The site on bacterial type IV pilus biogenesis protein PilZ poses a problem of mixed chemistry. Aromatic and aliphatic side chains lie among charged ones, and much of the surface is loop, so a binder has to cover greasy patches without leaving buried polar groups unpaired. The binder here was a nanobody, and each mutant was compared with its parent, the best design at that point. Nothing was measured: every structure and every verdict on binding came from computation.

Target sequence: MIDLVVNFDTLHQLYRAYMPFIQPAGLFIATSESHYLGQELTIAYQLPGSVNKHEFQGMVVWINPLGASGGRPAGIGIKILSDAELHKQHIETLLARELASGDLTCTM

Starting nanobody: QLQLVESGGGLVQAGGSMRLSCAASRNSNFDLIGWHRQAPGKQRELVAKIFGSATYYADSVKGRFTISRDNTKNTVYLQMNSLKVEDTAVYYCAALGYFSGQWYWGQGTQVTVSS

Predicted complex (target, then binder):
Amino acid sequence: MIDLVVNFDTLHQLYRAYMPFIQPAGLFIATSESHYLGQELTIAYQLPGSVNKHEFQGMVVWINPLGASGGRPAGIGIKILSDAELHKQHIETLLARELASGDLTCTM
Amino acid sequence: QLQLVESGGGLVQAGGSMRLSCAASRNSNFDLIGWHRQAPGKQRELVAKIFGSATYYADSVKGRFTISRDNTKNTVYLQMNSLKVEDTAVYYCAALGYFSGQWYWGQGTQVTVSS
């Protein structure tokens, strides 16, 4: 059973959601649903430009509650427990390859 | 606020090697960092990027250039081998700030490859 599904529409959305400071890897999932620290969840996600779904077992290690000020939406930080190095590799490789100067142009 | 300072540029003969450094003013371990270059009369182009342990290279430099990161020194390197006259350009370090979402650019360092 999938507990949460997140579809990343853009590379910048993925970049801001990927939490490399959570070891071995983490993702921020925007959600208004209630969760608790240490809760284990099955997460499905889709990378920008791909129809393929990816799944992992994760654990809630951080909560940004509904109504919190400071500009971050309500949601949870998830530590990736299953196949973390594969998910890390997929995300980091995609961002390094595709999050490119086309989004960065300063050629006015 | 992130500041990037490039160093290591200069004059080198074709076939030679050179290493550029990009020092960041704060912890940049979470940032996507890359090198761009601009030759006279041309548009700025991507050379290489590093994010975490993943790297990416423009086709024109694959096999000759290597990007690496020393997270303890907040420094990204570009090792350039088998240099060609066509590699002559101003090389810029650039980073996408993870927390700010903003791009930061260094002032550039000149690399001149003579035949």
């Amino acid at each position: 059973m999938i507990d949460l599904v997140v579809n990343f529409d853009t590379l910048h959305q993925l970049y801001r959601a990927y939490m490399p400071f959570i070891q071995p890897a983490g993702l921020f999932i925007a959600t208004s649903e209630s969760h608790y620290l240490g809760q284990e969840l099955t997460i499905a996600y889709q990378l920008p430009g791909s129809v393929n779904k990816h799944e992992f077992q994760g654990m809630v290690v951080w909560i940004n509650p509904l109504g919190a000020s400071g500009g971050r939406p309500a949601g949870i930080g998830i530590k990736i427990l299953s196949d973390a190095e594969l998910h890390k590799q997929h995300i980091e490789t995609l961002l390094a390859r595709e999050l490119a100067s086309g989004d960065l142009t300063c050629t006015m | 606020q992130l500041q990037l300072v490039e160093s290591g540029g200069g004059l080198v003969q074709a076939g030679g090697s050179m290493r550029l450094s990009c020092a960041a003013s704060r912890n940049s371990n979470f940032d996507l960092i890359g090198w761009h270059r601009q030759a006279p009369g041309k548009q700025r182009e991507l050379v290489a990027k590093i994010f975490g342990s993943a790297t990416y290279y423009a086709d024109s430099v694959k096999g000759r250039f290597t990007i690496s990161r020393d997270n303890t020194k907040n420094t990204v390197y570009l090792q350039m081998n088998s240099l060609k006259v066509e590699d002559t350009a101003v090389y810029y370090c650039a980073a996408l700030g993870y927390f700010s979402g903003q791009w930061y650019w260094g002032q550039g360092t000149q690399v001149t490859v003579s035949s």

Numbering is sequential along each chain and follows no antibody scheme. All changes were to the binder.

## Mutant 1: position 51

Phe51→His altered a CDR2 residue that lay against the target's Tyr15, Tyr18, Glu92, Leu95 and Ala96. Predicted binding was far weaker, and the parent was kept. No reliable complex emerged, but the smaller, more polar ring probably suited this largely hydrophobic patch poorly.

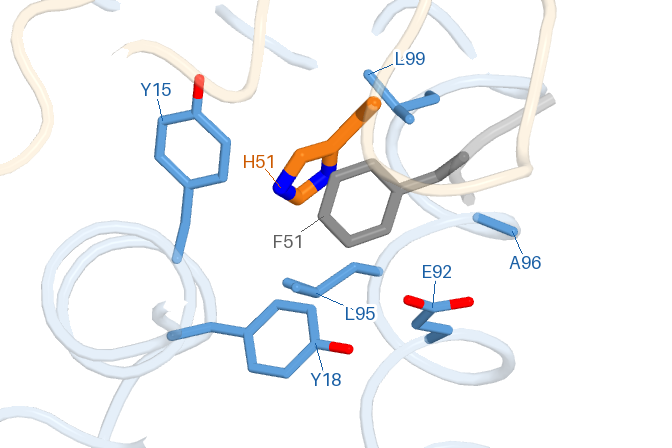
Phe51→His, with the old side chain in gray, the new one in orange, and target residues including Tyr15, Tyr18 and Leu95 in blue. The close-ups each come from a single predicted structure, whose polar contacts are dashed; the text follows the consensus of the predictions, so the two can differ.

## Mutant 2: position 56

Tyr56→Trp enlarged a CDR2 ring that rested on the target's Arg97. Computed binding went down sharply. The mutant could not be placed with confidence, so a poor fit of the bulkier indole is only a guess.

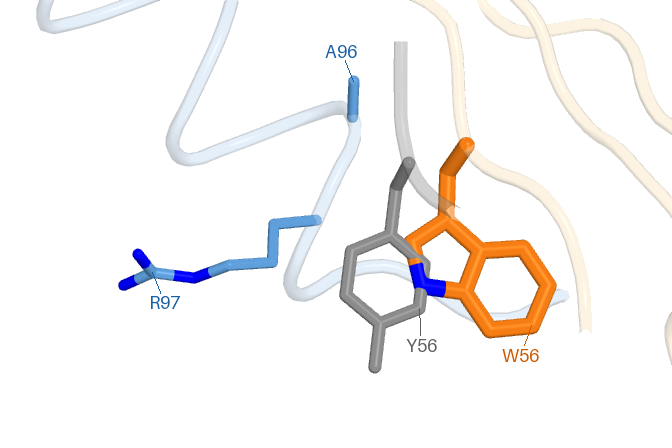
Tyr56→Trp beside the target's Ala96 and Arg97.

## Mutant 3: positions 96 and 100

Leu96→Glu and Ser100→Thr were both in CDR3. Leu96 touched the target's Tyr15 and Leu99, with a backbone hydrogen bond to Tyr15, while Ser100 grazed Arg16. Predicted affinity fell steeply, leaving no trustworthy pose. A charge may have been costly where leucine packed in this parent, though neither change was isolated on this background.

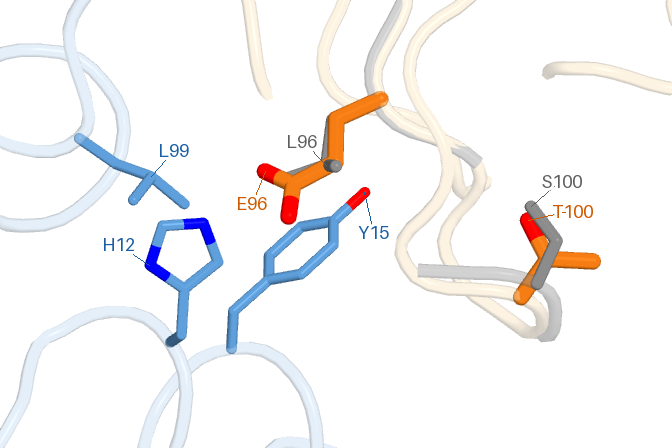
Leu96→Glu and Ser100→Thr laid onto the parent's pose, with the target's His12, Tyr15 and Leu99.

## Mutant 4: positions 54 and 98

Ala54→Ile in CDR2 came with Tyr98→Phe in CDR3. Ala54 touched the target's Glu92. Tyr98 lay against target Tyr15, Arg16, Tyr18, Pro20 and Phe21, hydrogen bonding to the backbone of Arg16 and Tyr18.

Predicted binding was about the same, and neither change was kept. The nanobody shifted, with Ile54 extending along the target helix to Leu99 and Phe98 meeting target Met19, Phe21, Phe28 and Arg72. New packing may have offset the lost hydrogen bonds.

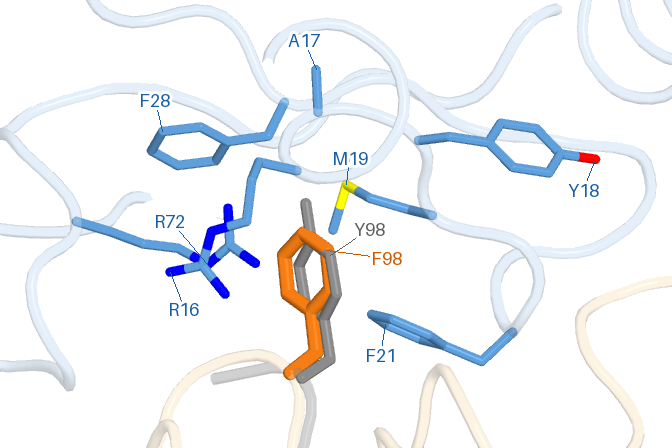
Tyr98→Phe, with the parent laid onto the new pose, near the target's Met19, Phe21, Phe28 and Arg72.

## Mutant 5: positions 32 and 98

Leu32→Asn in CDR1 was paired with Tyr98→Trp. Leu32 contacted the target's Tyr15 and Leu99, and Tyr98 lay along the target stretch from Tyr15 to Phe21. This mutant was expected to be a much weaker binder. Its placement was uncertain, and either the loss of leucine packing or the larger ring could have been responsible.

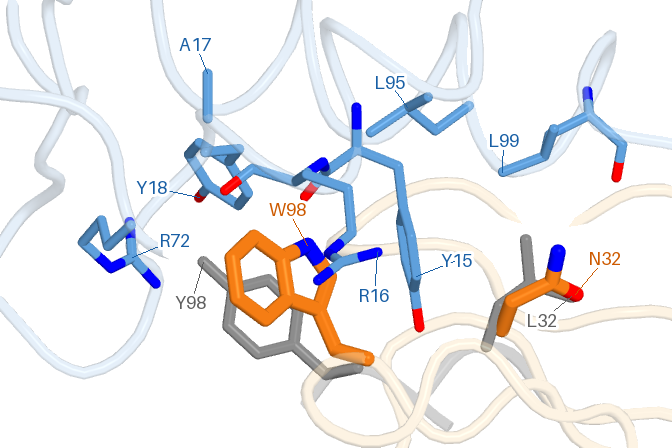
Tyr98→Trp and Leu32→Asn laid onto the parent's pose, with target residues including Tyr15, Tyr18, Arg72 and Leu99.

## Mutant 6: positions 31 and 51

Asp31→Ser replaced a CDR1 residue that only brushed the target's Tyr15. Phe51→Leu removed the ring lying between target Tyr15, Tyr18 and the helix bearing Glu92. Predicted binding was far stronger, and this mutant became the parent.

The pose shifted. Leu51 sat against the target's Tyr15, Tyr18 and Leu99, while Ser31 stayed peripheral. Binder Asn29 replaced Phe30 on target Phe21, and binder Ser53 gained a hydrogen bond to target Lys88. A smaller but still hydrophobic residue at 51 may have allowed better seating, although removing the charge at 31 could also have mattered.

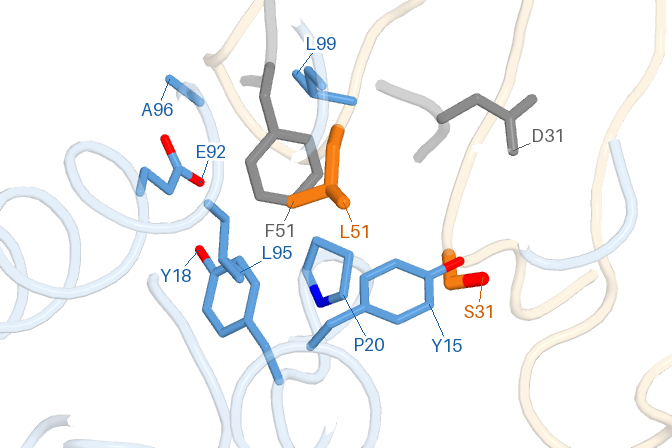
Phe51→Leu and Asp31→Ser among the target's Tyr15, Tyr18, Pro20 and Leu99.

## Mutant 7: position 54

Ala54→Arg lengthened a side chain in light contact with the target's Glu92, Ala96 and Leu99. Computed binding dropped a long way, and no dependable pose remained. Since isoleucine had been tolerated in mutant 4, arginine's length or charge was a likelier problem than added bulk as such, though the parents differed.

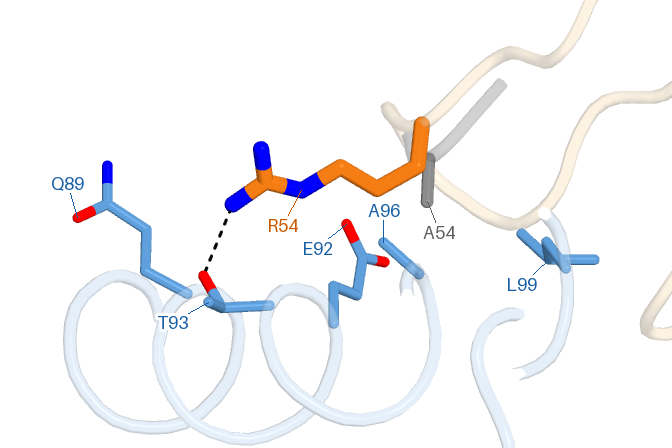
Ala54→Arg near the target's Glu92, Thr93, Ala96 and Leu99.

## Mutant 8: positions 51 and 99

Leu51→Phe restored the ring beside the target's Tyr15 and Tyr18. Phe99→Ile replaced a CDR3 residue that covered target Met19, Phe21, Trp62 and Arg72. Predicted affinity fell heavily. Ile99 merely skimmed target Arg16, and several starting contacts returned as the nanobody moved. That suggests phenylalanine at 51 favored the earlier pose, but losing the ring at 99 could equally explain the fall.

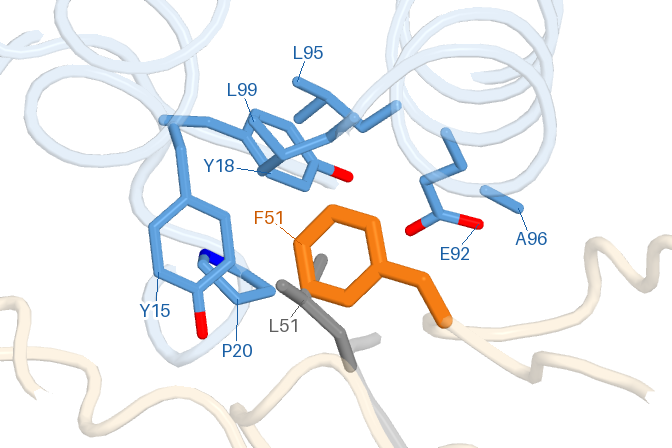
Leu51→Phe with the target's Tyr15, Tyr18, Glu92 and Leu95.

## Mutant 9: position 34

Gly34→Met added a side chain at a CDR1 position with no consistent target contact. Computed binding held level, and the parent stayed. Met34 reached the target's Thr105, but binder Leu51 lost its packing on target Tyr18, as did binder Trp103 on Thr107. The gain and losses perhaps cancelled.

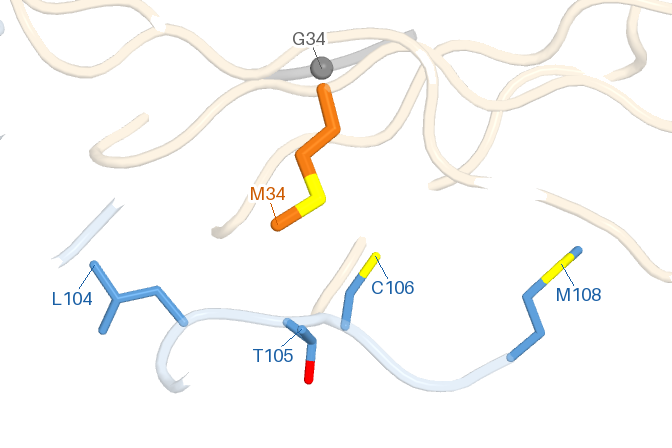
Gly34→Met near the target's Leu104, Thr105, Cys106 and Met108.

## Mutant 10: positions 52 and 56

Gly52→Asn and Tyr56→Met both altered CDR2. Gly52 scarcely met the target's Pro20 and Glu92, while Tyr56 lay on target Leu99 and Ala100. The result was much weaker predicted binding.

Asn52 hydrogen bonded to target Glu92 and Met56 touched Arg97, but the nanobody slid toward its starting contacts, and its Leu51 came off target Tyr15. The new bond apparently did not pay for the disturbed packing.

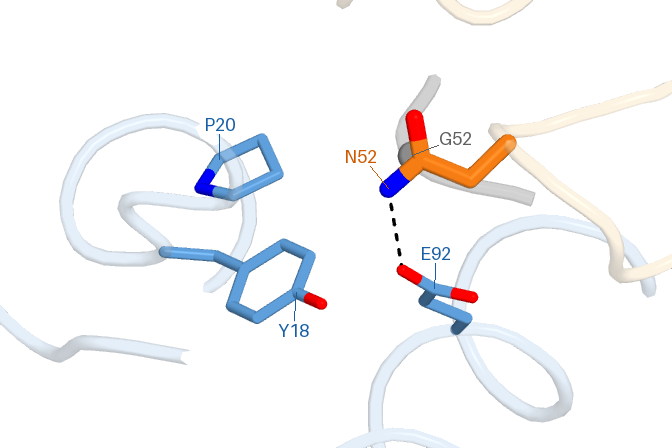
Gly52→Asn beside the target's Tyr18, Pro20 and Glu92.

## Mutant 11: positions 32 and 103

Leu32→Phe was combined with Trp103→Asp in CDR3. In this parent Leu32 touched the target's Leu104, and Trp103 lay against target Thr107 and Met108, hydrogen bonding to the threonine. Predicted affinity fell. Phe32 found target Tyr15, but Asp103 made no lasting contact, so a looser hold on the target's C-terminal tail was a plausible cause.

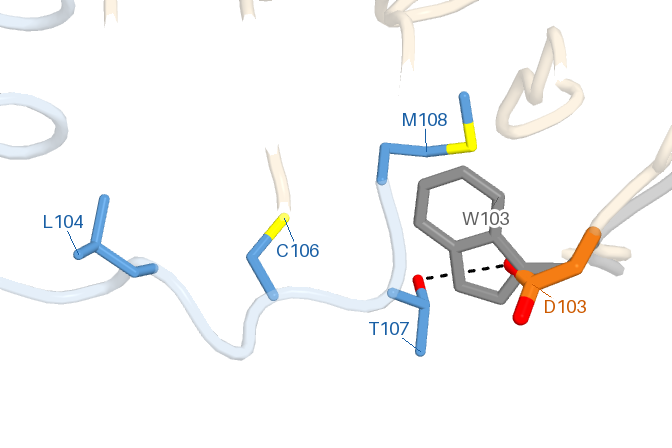
Trp103→Asp with the target's Leu104, Cys106, Thr107 and Met108.

## Mutant 12: positions 29 and 99

Asn29→Phe changed the CDR1 residue on the target's Phe21, and Phe99→Leu changed the one spanning target Met19, Phe21, Trp62 and Arg72. The mutant was expected to be a weaker binder. Phe29 kept its partner, but Leu99 retained only Trp62. Together with mutant 8, this suggested that position 99 benefits from a broad ring, although it was never changed alone.

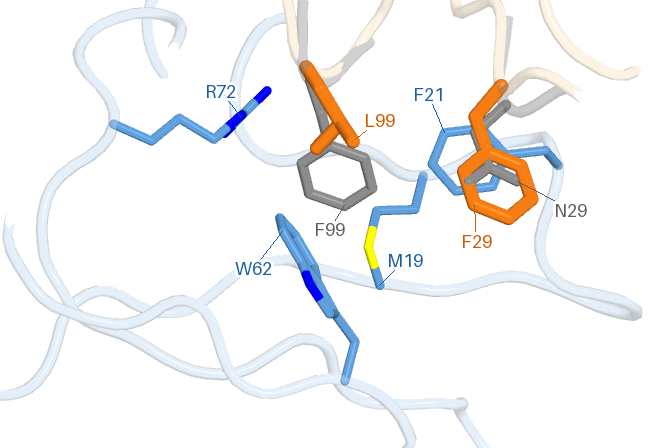
Phe99→Leu and Asn29→Phe among the target's Met19, Phe21, Trp62 and Arg72.

## Mutant 13: positions 96 and 103

Leu96→Tyr enlarged a residue now only grazing the target's Tyr15 and Thr107, while Trp103→Asn took the indole off target Thr107 and Met108. Predicted binding was essentially unchanged, and the pair was not kept. Both new residues touched Thr107, and Tyr96 also reached target Cys106. Continued contact with the tail may explain the difference from mutant 11.

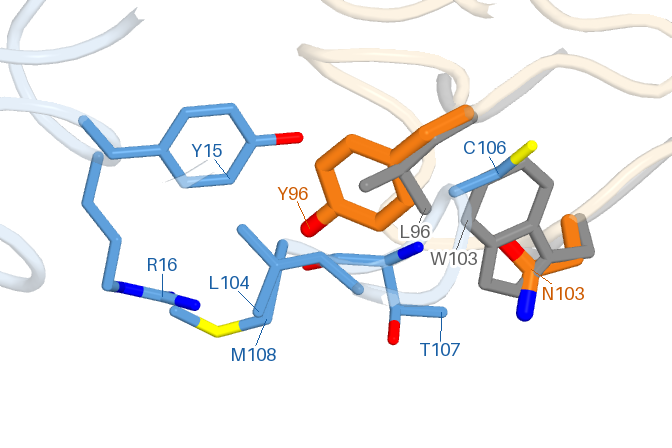
Trp103→Asn and Leu96→Tyr near the target's Tyr15, Cys106, Thr107 and Met108.

## Mutant 14: positions 29 and 51

Asn29→Lys put a charge beside the target's Phe21, and Leu51→Asn put an amide where leucine met target Tyr15, Tyr18 and Leu99. Computed binding went far down, with no credible complex to inspect. A polar residue at 51 was the natural suspect after mutant 1, but the lysine could have contributed.

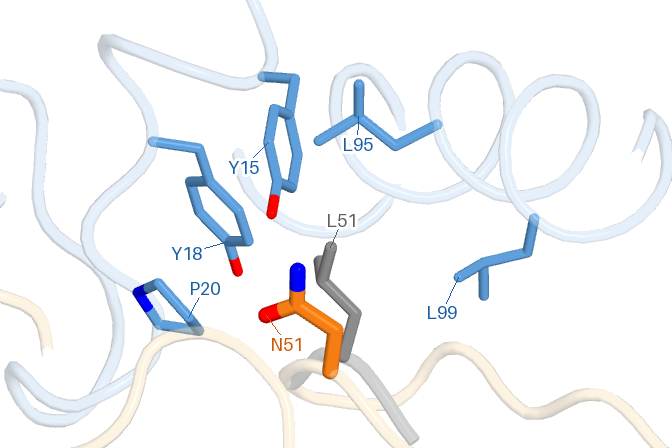
Leu51→Asn laid onto the parent's pose, with the target's Tyr15, Tyr18, Leu95 and Leu99.

## Mutant 15: position 96

Leu96→Glu was made alone, where leucine had only glancing contact with the target's Tyr15 and Thr107. Predicted affinity rose, and the change was carried forward.

Glu96 packed against and hydrogen bonded to target Tyr15 and formed a salt bridge with Arg16. Binder Ser31 also gained a hydrogen bond to Tyr15. The same change had been part of mutant 3, but the pose had since moved, probably leaving little leucine packing to lose and bringing polar partners within reach.

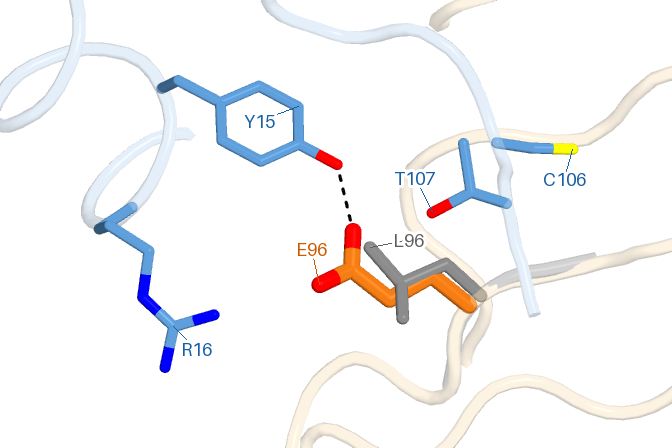
Leu96→Glu with the target's Tyr15, Arg16, Cys106 and Thr107.

## Mutant 16: position 32

Leu32→Asn replaced a side chain loosely touching the target's Tyr15, Leu99 and Leu104. Predicted binding was weaker. Asn32 hydrogen bonded to Tyr15, but binder Ser31 lost its own bond to that residue, and binder Lys49 lost one to the backbone of target Leu99. The amide seems to have disrupted an existing network.

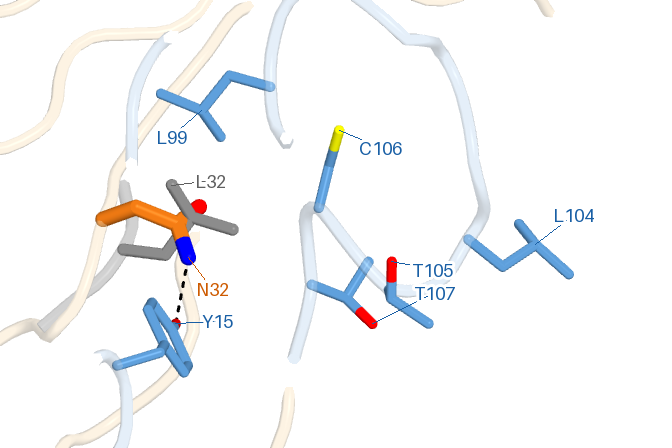
Leu32→Asn near the target's Tyr15, Leu99, Leu104 and Cys106.

## Mutant 17: positions 29 and 98

Asn29→Met came with Tyr98→Trp. Asn29 touched the target's Phe21. Tyr98 lay among target Arg16, Tyr18, Met19, Phe21 and Arg72, with hydrogen bonds to Arg72 and the backbone of Arg16 and Ala17. Computed binding went up, making this the parent.

Met29 spanned target Phe21 and Trp62. Trp98 reached target Phe28 and Trp62 while making backbone hydrogen bonds with Arg16, Tyr18 and Arg72. Fuller coverage of the aromatic patch was the likely benefit, though neither change can be credited alone. In mutant 5, tryptophan had come with a different parent pose and with Asn32, which was unfavorable by itself in mutant 16.

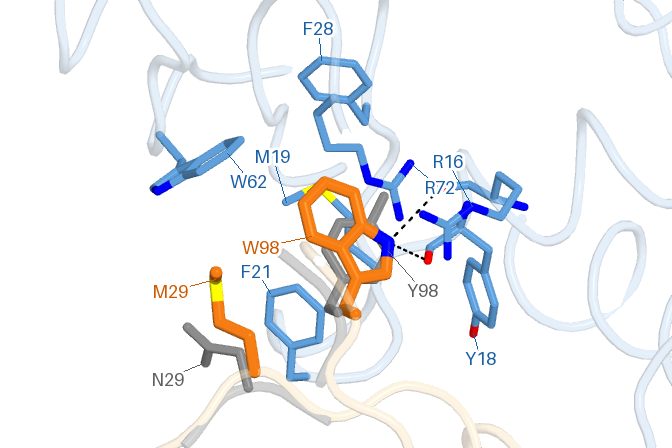
Tyr98→Trp and Asn29→Met among the target's Met19, Phe21, Phe28, Trp62 and Arg72.

## Mutant 18: positions 51 and 53

Leu51→Ile and Ser53→Tyr both lay in CDR2. Leu51 contacted the target's Tyr15, Tyr18 and Leu95, and Ser53 hydrogen bonded to target Lys88 and, through backbone, Glu92. Predicted affinity fell sharply.

Ile51 kept leucine's partners, whereas Tyr53 leaned on Lys88 without the hydrogen bond, and binder Ala54 lost its backbone bond to target Glu92. These losses point toward the tyrosine, but isoleucine's different branching cannot be excluded.

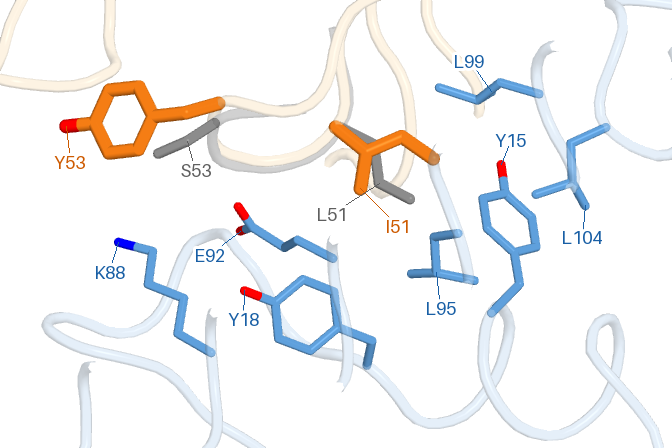
Leu51→Ile and Ser53→Tyr with the target's Tyr15, Tyr18, Lys88 and Glu92.

## The resulting design

Mutant 17 was the best overall, carrying Asn29→Met, Asp31→Ser, Phe51→Leu, Leu96→Glu and Tyr98→Trp. Its interface was modelled with confidence, and its predicted binding was far stronger than that of the starting nanobody.

Final sequence: QLQLVESGGGLVQAGGSMRLSCAASRNSMFSLIGWHRQAPGKQRELVAKILGSATYYADSVKGRFTISRDNTKNTVYLQMNSLKVEDTAVYYCAAEGWFSGQWYWGQGTQVTVSS

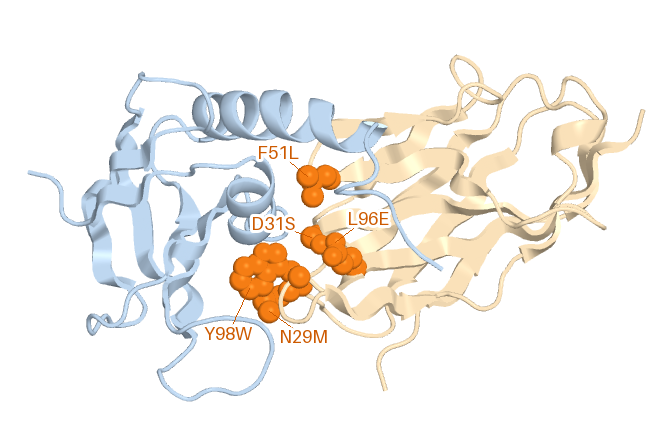
The whole final complex, with the target in pale blue, the binder in pale orange, and side chains that differ from the start as orange spheres.

The predictions favored large hydrophobic side chains over the target patch around Phe21, Phe28 and Trp62, supplied by binder Trp98, Phe99 and Met29. Against target Tyr15, Tyr18 and Leu95 they favored leucine at binder position 51, followed by small residues at 52 to 54, where Ser53 bonded to target Lys88 and Glu92. Binder Tyr56 covered target Leu99 and Ala100. In this pose, binder Glu96 and Ser31 gave target Tyr15 polar partners, while binder Leu32 and Trp103 held the target's tail at Cys106.

The predictions disfavored designs with polar residues at binder positions 32 or 51, arginine at 54, larger residues at 52 or 53, a substitute for Tyr56, an aliphatic residue at 99, or aspartate at 103. Several of these preferences rest on paired changes and remain tentative. A new hydrogen bond did not help when existing contacts were lost with it, and a change that fared poorly in one setting was worth retesting once the pose had moved.